Interviewer: The target is a nitrogen regulatory protein of the P-II family: MNLNELTVNDSYKLIITIVKKGTASKVVGATKKAGAKGGTILLGRGTAAKNVYLEILGINYDVEKEVILTFVKHEMAEEILQVIVAEAQLNKPGKGISFIVNISKLAGIFHLLKTH

The starting nanobody, numbered sequentially along its chain, is: EVQLLESGGGLVQPGGSLRLSCAASGRSFSSLAMGWFRQAPGKGREFVATILRSTRYTYYGDSVKGRFTISRDNSKNTAYLQMNSLRAEDTAVYYCAALTRAGTSGKEPSDYDYWGQGTQVTVSS

Here is the predicted structure of the unmutated complex.
Amino acid sequence: MNLNELTVNDSYKLIITIVKKGTASKVVGATKKAGAKGGTILLGRGTAAKNVYLEILGINYDVEKEVILTFVKHEMAEEILQVIVAEAQLNKPGKGISFIVNISKLAGIFHLLKTH
Amino acid sequence: EVQLLESGGGLVQPGGSLRLSCAASGRSFSSLAMGWFRQAPGKGREFVATILRSTRYTYYGDSVKGRFTISRDNSKNTAYLQMNSLRAEDTAVYYCAALTRAGTSGKEPSDYDYWGQGTQVTVSS
Repeated sequence: MNLNELTVNDSYKLIITIVKKGTASKVVGATKKAGAKGGTILLGRGTAAKNVYLEILGINYDVEKEVILTFVKHEMAEEILQVIVAEAQLNKPGKGISFIVNISKLAGIFHLLKTH
Repeated sequence: EVQLLESGGGLVQPGGSLRLSCAASGRSFSSLAMGWFRQAPGKGREFVATILRSTRYTYYGDSVKGRFTISRDNSKNTAYLQMNSLRAEDTAVYYCAALTRAGTSGKEPSDYDYWGQGTQVTVSS
């Protein structure tokens, strides 16, 4: 990544999705069918008290989580979020959380950011 | 501000096919995700299918997967539900619905802002 060539980013957003272990592949598959280029799955471990997971993050207490990082063009972000909500059933208690993050500047070359 | 009108319902034999249409008027159709729900007598509204506005991503209720197909034609401001391999348990009033908000599943009646009046589908020998 070349930090001397930072660019103002008004074309891409990041969607962060946190779900229980075993769910991420289904979610990534659905987002790809909807036009996203893919996502990065991270394995996570919860260190907060049980009530923090349910009351603040809206997910069940399980130590193991999967975190999906999905880079999408700004015009797709809201519909990709809807796909994620539907496929991971995030409208149900304890299923997880997903949210869109604005990216003010972007540097580096990711396969997901390259379009022909 | 959006008005939805379903058509194409009727009586059909088990194993038959039927295509429902939902014509939208008012606001821009391309900004709407479209869905179908159904209600059998004495039951609540059951999710059938949704098609998203720009990605055209589709998803279905478990009872209709593989038999029903939702589609849309933005040039005609119309959503469609192709129903194949119909069964007696598919008998219901079918409602078209429209959704403008992000962040919902699109699978619950409460997710939808606009509703049609419904069209009756009866599957009977």

Designer: Every structure and outcome here is computed rather than measured, with each effect judged by comparing how predicted interfaces score.

Interviewer: The first round is Y57M, in CDR2. The binder's Tyr57 rests on the target's Ala30, Lys33, Ala34 and Val83 and hydrogen-bonds to Glu87. What happens?

Designer: The variant ranks worse, so the starting design remains the template, the best so far on which each round builds. Met57 cannot be placed reliably. A flexible chain probably replaces neither the ring's broad surface nor its hydroxyl.

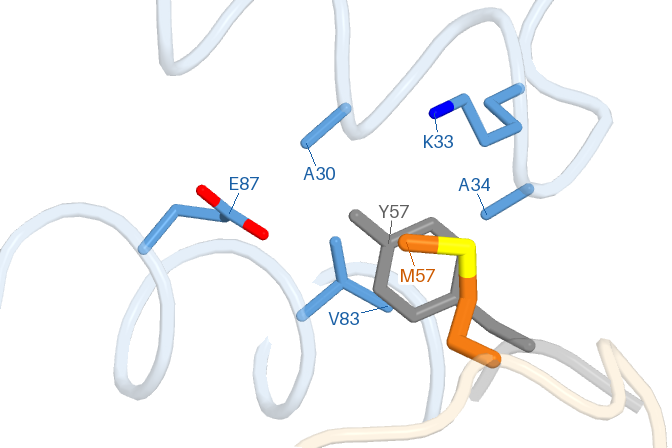
Y57M, with the old side chain gray, the new one orange, and target residues Ala30, Lys33, Ala34, Val83 and Glu87 blue. Throughout, dashed lines are the polar contacts of just the one model drawn; some don't hold up in repeat predictions, and the text doesn't count them.

Interviewer: What about L52K? This CDR2 leucine lies against the target's Glu79 and Gln82.

Designer: Predicted binding is far weaker, and no dependable pose emerges. Despite the nearby glutamate, a charge may be costly to bury where leucine fits.

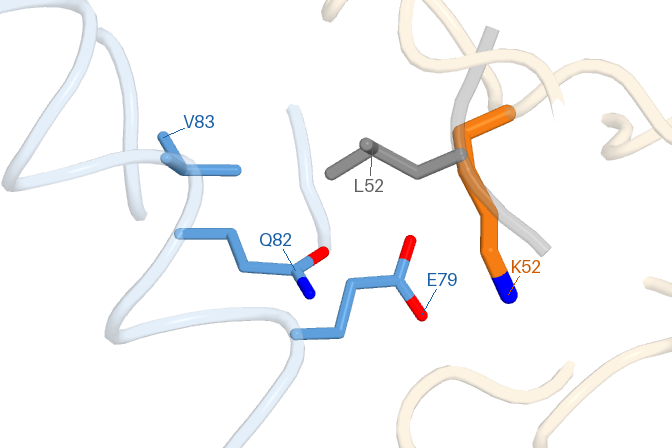
L52K beside target residues Glu79, Gln82 and Val83.

Interviewer: E108R reverses a charge in CDR3, where Glu108 only grazes the target's Asn91.

Designer: It scores level with the template and is not kept. Arg108 settles against Asn91, but this apparently peripheral contact adds little.

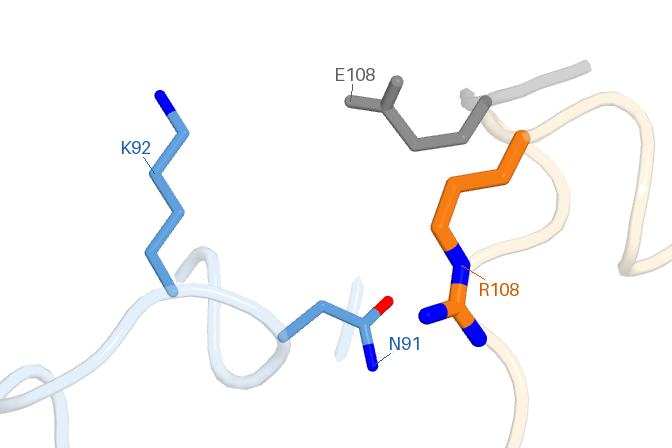
E108R with target residues Asn91 and Lys92.

Interviewer: And G106P? That CDR3 glycine hardly meets the target's Gln82.

Designer: It scores below the template. The pose is uncertain, so contacts offer no explanation, though proline may restrict a backbone that needs glycine's freedom.

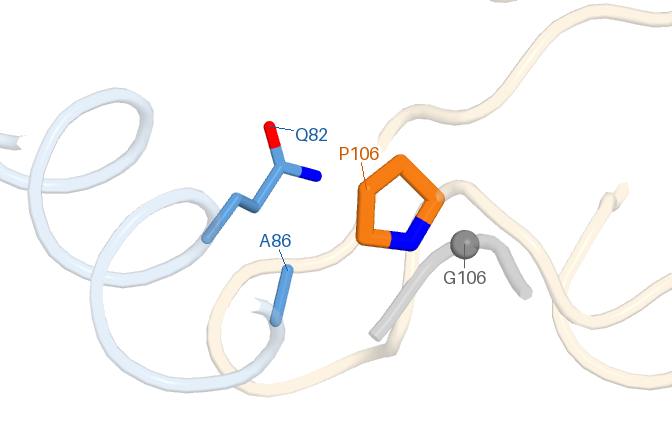
G106P near target residues Gln82 and Ala86.

Interviewer: T55R changes a CDR2 threonine that touches the target's Ala34 and Glu79, hydrogen-bonding to Glu79 through both backbone and side chain.

Designer: This is expected to be a much weaker binder, and the template stands. The arginine has no trustworthy placement. I suspect it is too long for a site that suits a small hydroxyl-bearing residue.

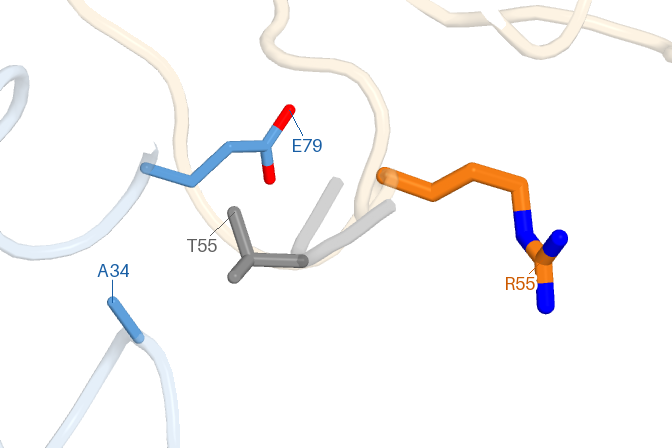
T55R laid onto the earlier design's pose, with target residues Ala34 and Glu79.

Interviewer: Next is R53K/A102P. In CDR2, Arg53 lies against the target's Glu79, forming a salt bridge and a backbone hydrogen bond. In CDR3, Ala102 touches the target's Glu78.

Designer: The pair ranks better and becomes the template. Lys53 keeps the packing and backbone bond without the salt bridge, and Pro102 still meets Glu78. Proline might steady the loop, but neither substitution can be credited alone.

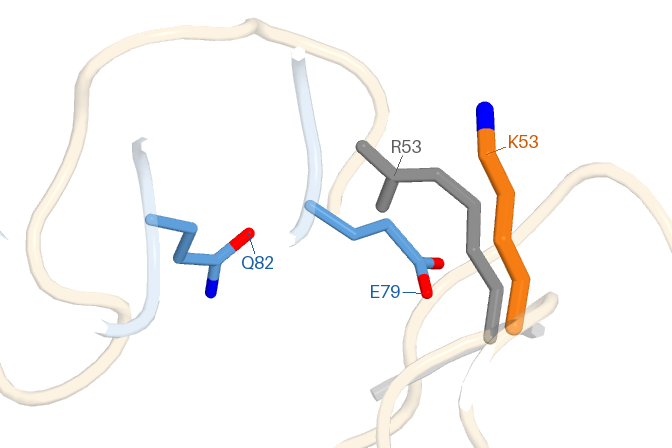
R53K beside target residues Glu79 and Gln82.

Interviewer: Y57F removes a hydroxyl. Tyr57 currently contacts the target's Lys33, Ala34 and Val83 and hydrogen-bonds to Glu87.

Designer: Predicted binding is weaker, so tyrosine stays. Phe57 retains the packing and reaches the target's Ala30, but the Glu87 bond goes, as does one from the binder's Tyr59 to the target's Gln82. The ring alone seems insufficient.

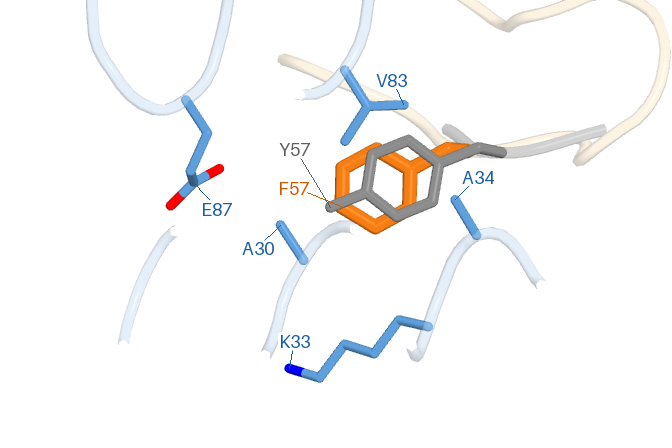
Y57F among target residues Ala30, Lys33, Ala34, Val83 and Glu87.

Interviewer: How does S105W fare? This CDR3 serine sits against the target's Val85 and Ala86.

Designer: It scores far below the template, with no reliable bound arrangement. There is probably too little room for tryptophan between the loop and the target helix.

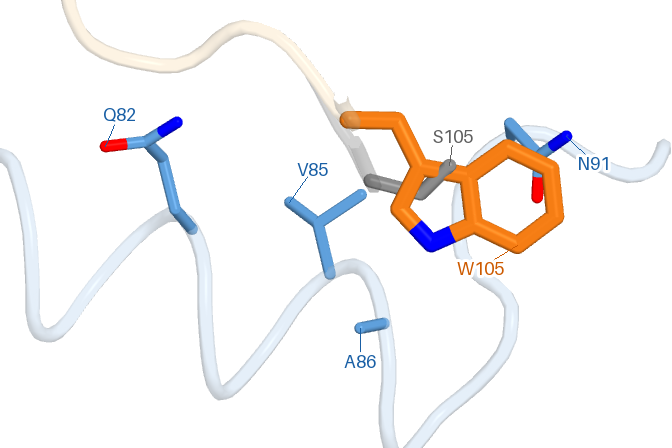
S105W with target residues Gln82, Val85, Ala86 and Asn91.

Interviewer: S54I alters a CDR2 serine whose contact is a backbone hydrogen bond to the target's Glu79.

Designer: Predicted binding is stronger, and Ile54 joins the template. It keeps that bond and adds packing against Glu79. The binder's Thr55 also reaches the target's Met76, while Leu52 loses touch with the target's Gln82. A larger nonpolar side chain plausibly helps by covering the glutamate's carbon stem.

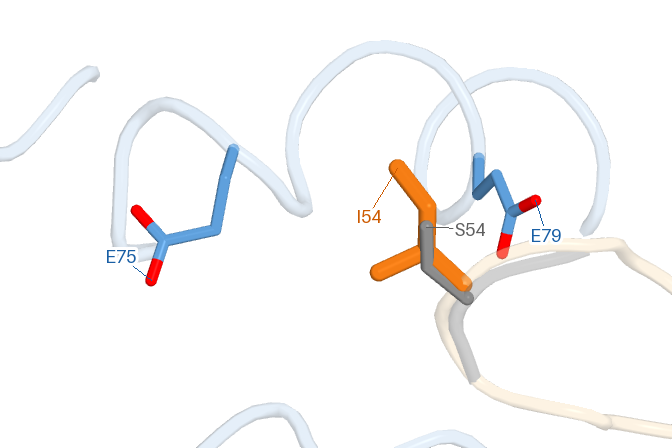
S54I beside target residues Glu75 and Glu79.

Interviewer: Then L99Q, in CDR3, where Leu99 only brushes the target's Gln82?

Designer: It scores above the template and is carried forward. Gln99 hydrogen-bonds to Gln82. Elsewhere in the binder, Leu52 regains Gln82, Arg101 forms a salt bridge to the target's Glu78, and Pro102 meets Glu79, although Ser105 leaves the target's Val85 and Ala86. The likely benefit is an amide partner for Gln82, which leucine cannot supply.

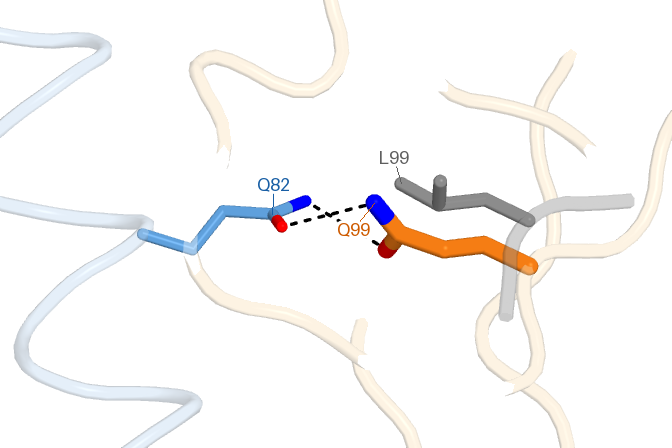
L99Q with target residue Gln82.

Interviewer: T55R comes up on this template too. Thr55 still touches the target's Ala34 and Glu79, with backbone and side-chain bonds to the latter.

Designer: It ranks far worse and is dropped. Arg55 lies along the target's Ala34, Gly35 and Met76, giving up Glu79. The binder's Ile54 and Ser105 gain packing, but Leu52 and Tyr59 lose the target's Gln82, and Arg101 loses its salt bridge. Opposite charge apparently cannot replace threonine's close fit to Glu79.

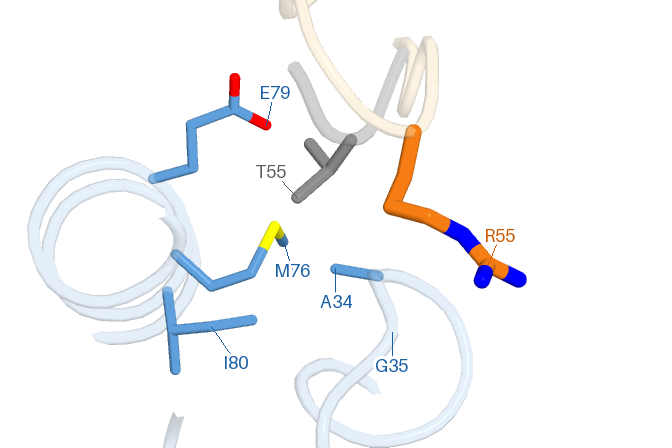
T55R among target residues Ala34, Gly35, Met76, Glu79 and Ile80.

Interviewer: What does T50V do? Thr50, in CDR2, has only a glancing contact with the target's Gln82.

Designer: The ranking hardly moves, and the template is unchanged. Val50 makes no consistent contact. The binder's Ser105 regains the target's Val85 and Ala86, while Leu52's packing and Thr104's hydrogen bonds with Gln82 disappear. These shifts may offset each other.

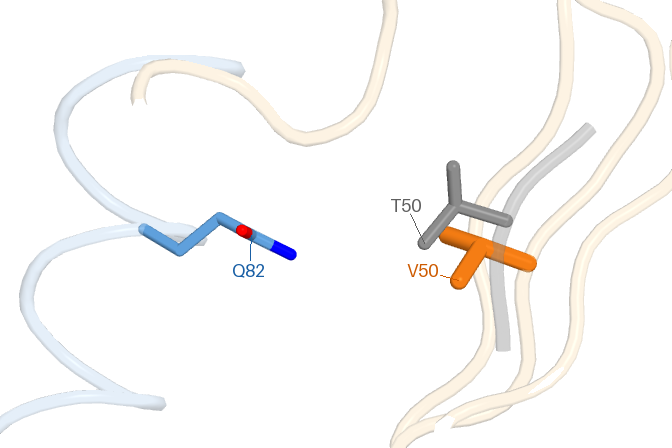
T50V near target residue Gln82.

Interviewer: Now Y57F/T104S. Here Tyr57 rests on the target's Lys33, Ala34 and Val83, and Thr104, in CDR3, bonds to the target's Gln82 through backbone and side chain.

Designer: Predicted binding is much weaker, so neither is kept. Phe57 packs as tyrosine does, but Ser104 merely skims the target's Gln82 and Val85. The binder's Arg101 loses its salt bridge, Pro102 its packing on Glu78 and Leu52 its contact with Gln82, though Ser105 gains Ala86. Threonine's methyl may help orient the loop, but Y57F alone ranks worse on an earlier template, so the blame cannot be apportioned.

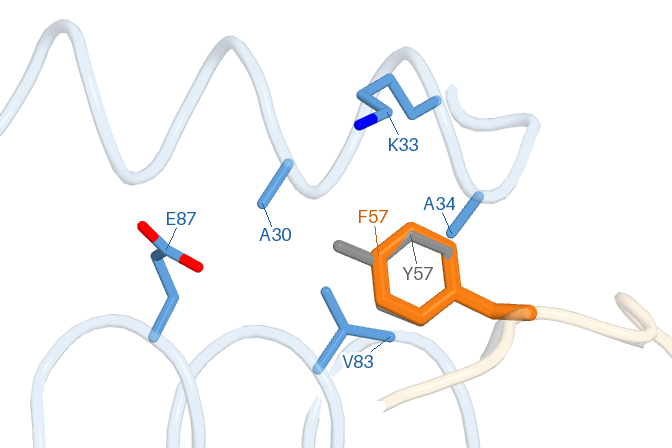
Y57F with target residues Ala30, Lys33, Ala34, Val83 and Glu87.

Interviewer: And K53H? The binder's Lys53 now holds the target's Glu79 only by a backbone hydrogen bond.

Designer: The two score about the same, and lysine stays. His53 makes the same bond, which suggests the backbone matters more here than the side chain.

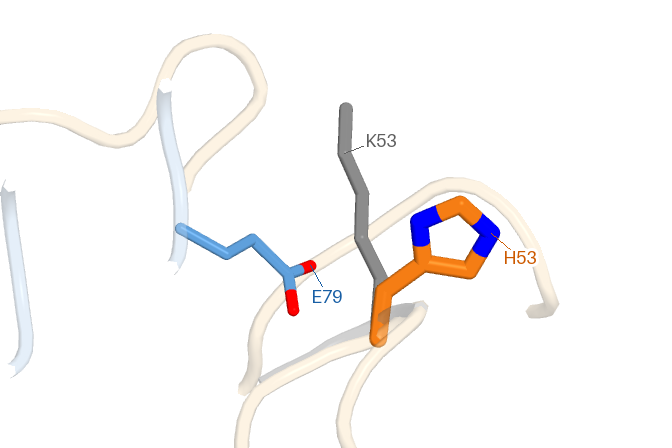
K53H beside target residue Glu79.

Interviewer: L52F puts a ring where the binder's Leu52 meets the target's Glu79 and Gln82.

Designer: That is expected to be a weaker binder, so leucine remains. Phe52 adds the target's Val83, and the binder's Ser105 and Gly106 gain contacts. However, Tyr59's bond to Gln82, Arg101's salt bridge and Pro102's packing on Glu79 all go. The extra bulk may displace these binder neighbours.

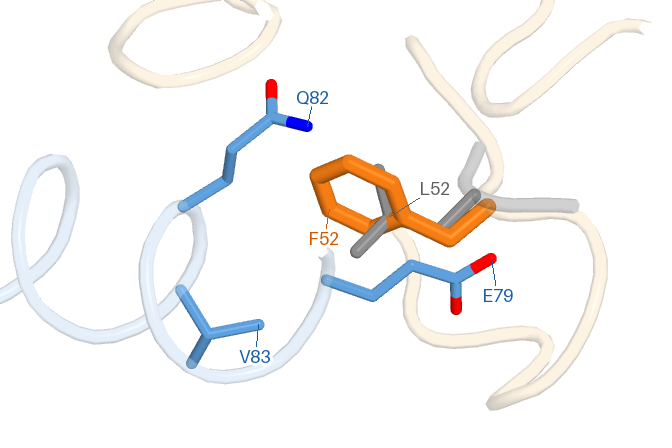
L52F with target residues Glu79, Gln82 and Val83.

Interviewer: What about Q99T, given that the binder's Gln99 hydrogen-bonds to the target's Gln82?

Designer: It ranks worse and is set aside. Thr99 has no stable target contact, and the Leu52, Arg101 and Pro102 contacts that accompany glutamine vanish, although Tyr57 regains its bond to the target's Glu87. Threonine is polar but probably too short to reach.

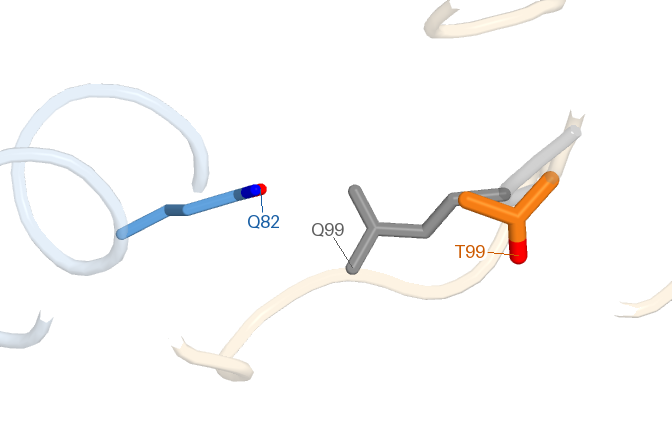
Q99T near target residue Gln82.

Interviewer: I54L moves a branch point. The binder's Ile54 leans on the target's Glu79 and bonds to it through the backbone.

Designer: Predicted binding is essentially unchanged, so isoleucine is retained. Leu54 keeps the backbone bond and shifts its packing to the target's Glu75 and Met76. Either nonpolar side chain seems able to find useful surface.

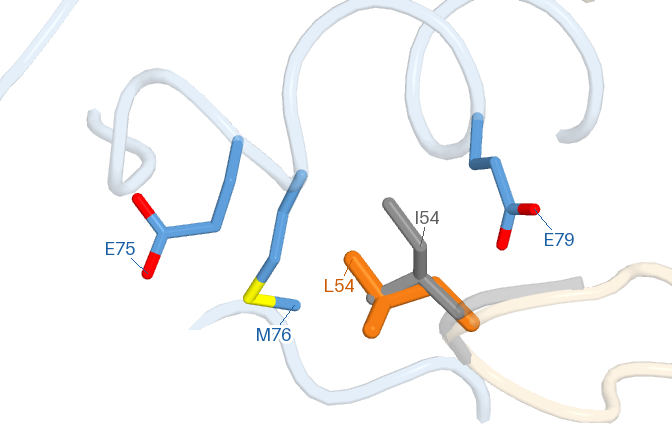
I54L beside target residues Glu75, Met76 and Glu79.

Interviewer: Which design comes out best overall?

Designer: The one carrying R53K/S54I/L99Q/A102P, which ranks far better than the start and has a confidently predicted interface: EVQLLESGGGLVQPGGSLRLSCAASGRSFSSLAMGWFRQAPGKGREFVATILKITRYTYYGDSVKGRFTISRDNSKNTAYLQMNSLRAEDTAVYYCAAQTRPGTSGKEPSDYDYWGQGTQVTVSS

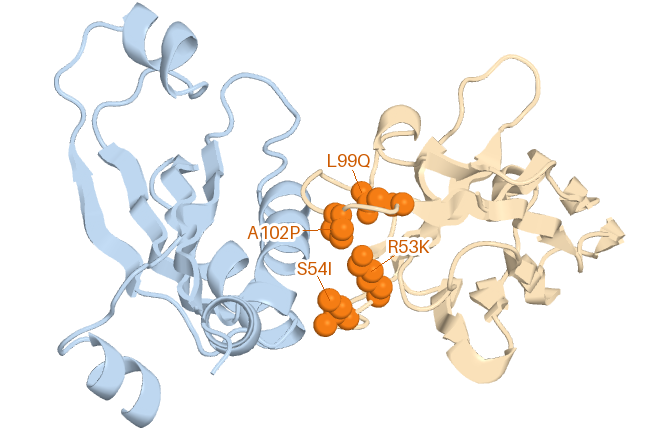
The final complex, with the target pale blue, the binder pale orange and the side chains of R53K/S54I/L99Q/A102P as orange spheres.

Interviewer: So what does this target want from a binder?

Designer: The predictions favor a close fit around the target's helical residues Glu79 and Gln82. Glu79 takes backbone hydrogen bonds from binder positions 53 to 55, plus one from Thr55's hydroxyl. Isoleucine or leucine suits 54, and lysine or histidine serves at 53. Gln82 pairs with the binder's Gln99, Tyr59, Gly103 and Thr104, with Leu52 alongside, and position 99 appears to need both polarity and reach.

Around that core, they favor tyrosine at 57, over the target's Lys33, Ala34 and Val83. The binder's Arg101 and Pro102 meet the target's Glu78, and its Lys107 holds the target's Ala86, though none of those three is varied alone.

They disfavor arginine at 55, lysine or phenylalanine at 52, methionine or phenylalanine at 57, threonine at 99, tryptophan at 105 and proline at 106. Although this target surface is acidic, added positive charge brings no predicted gain at the positions tried. Side-chain size and hydrogen-bond geometry seem to count for more.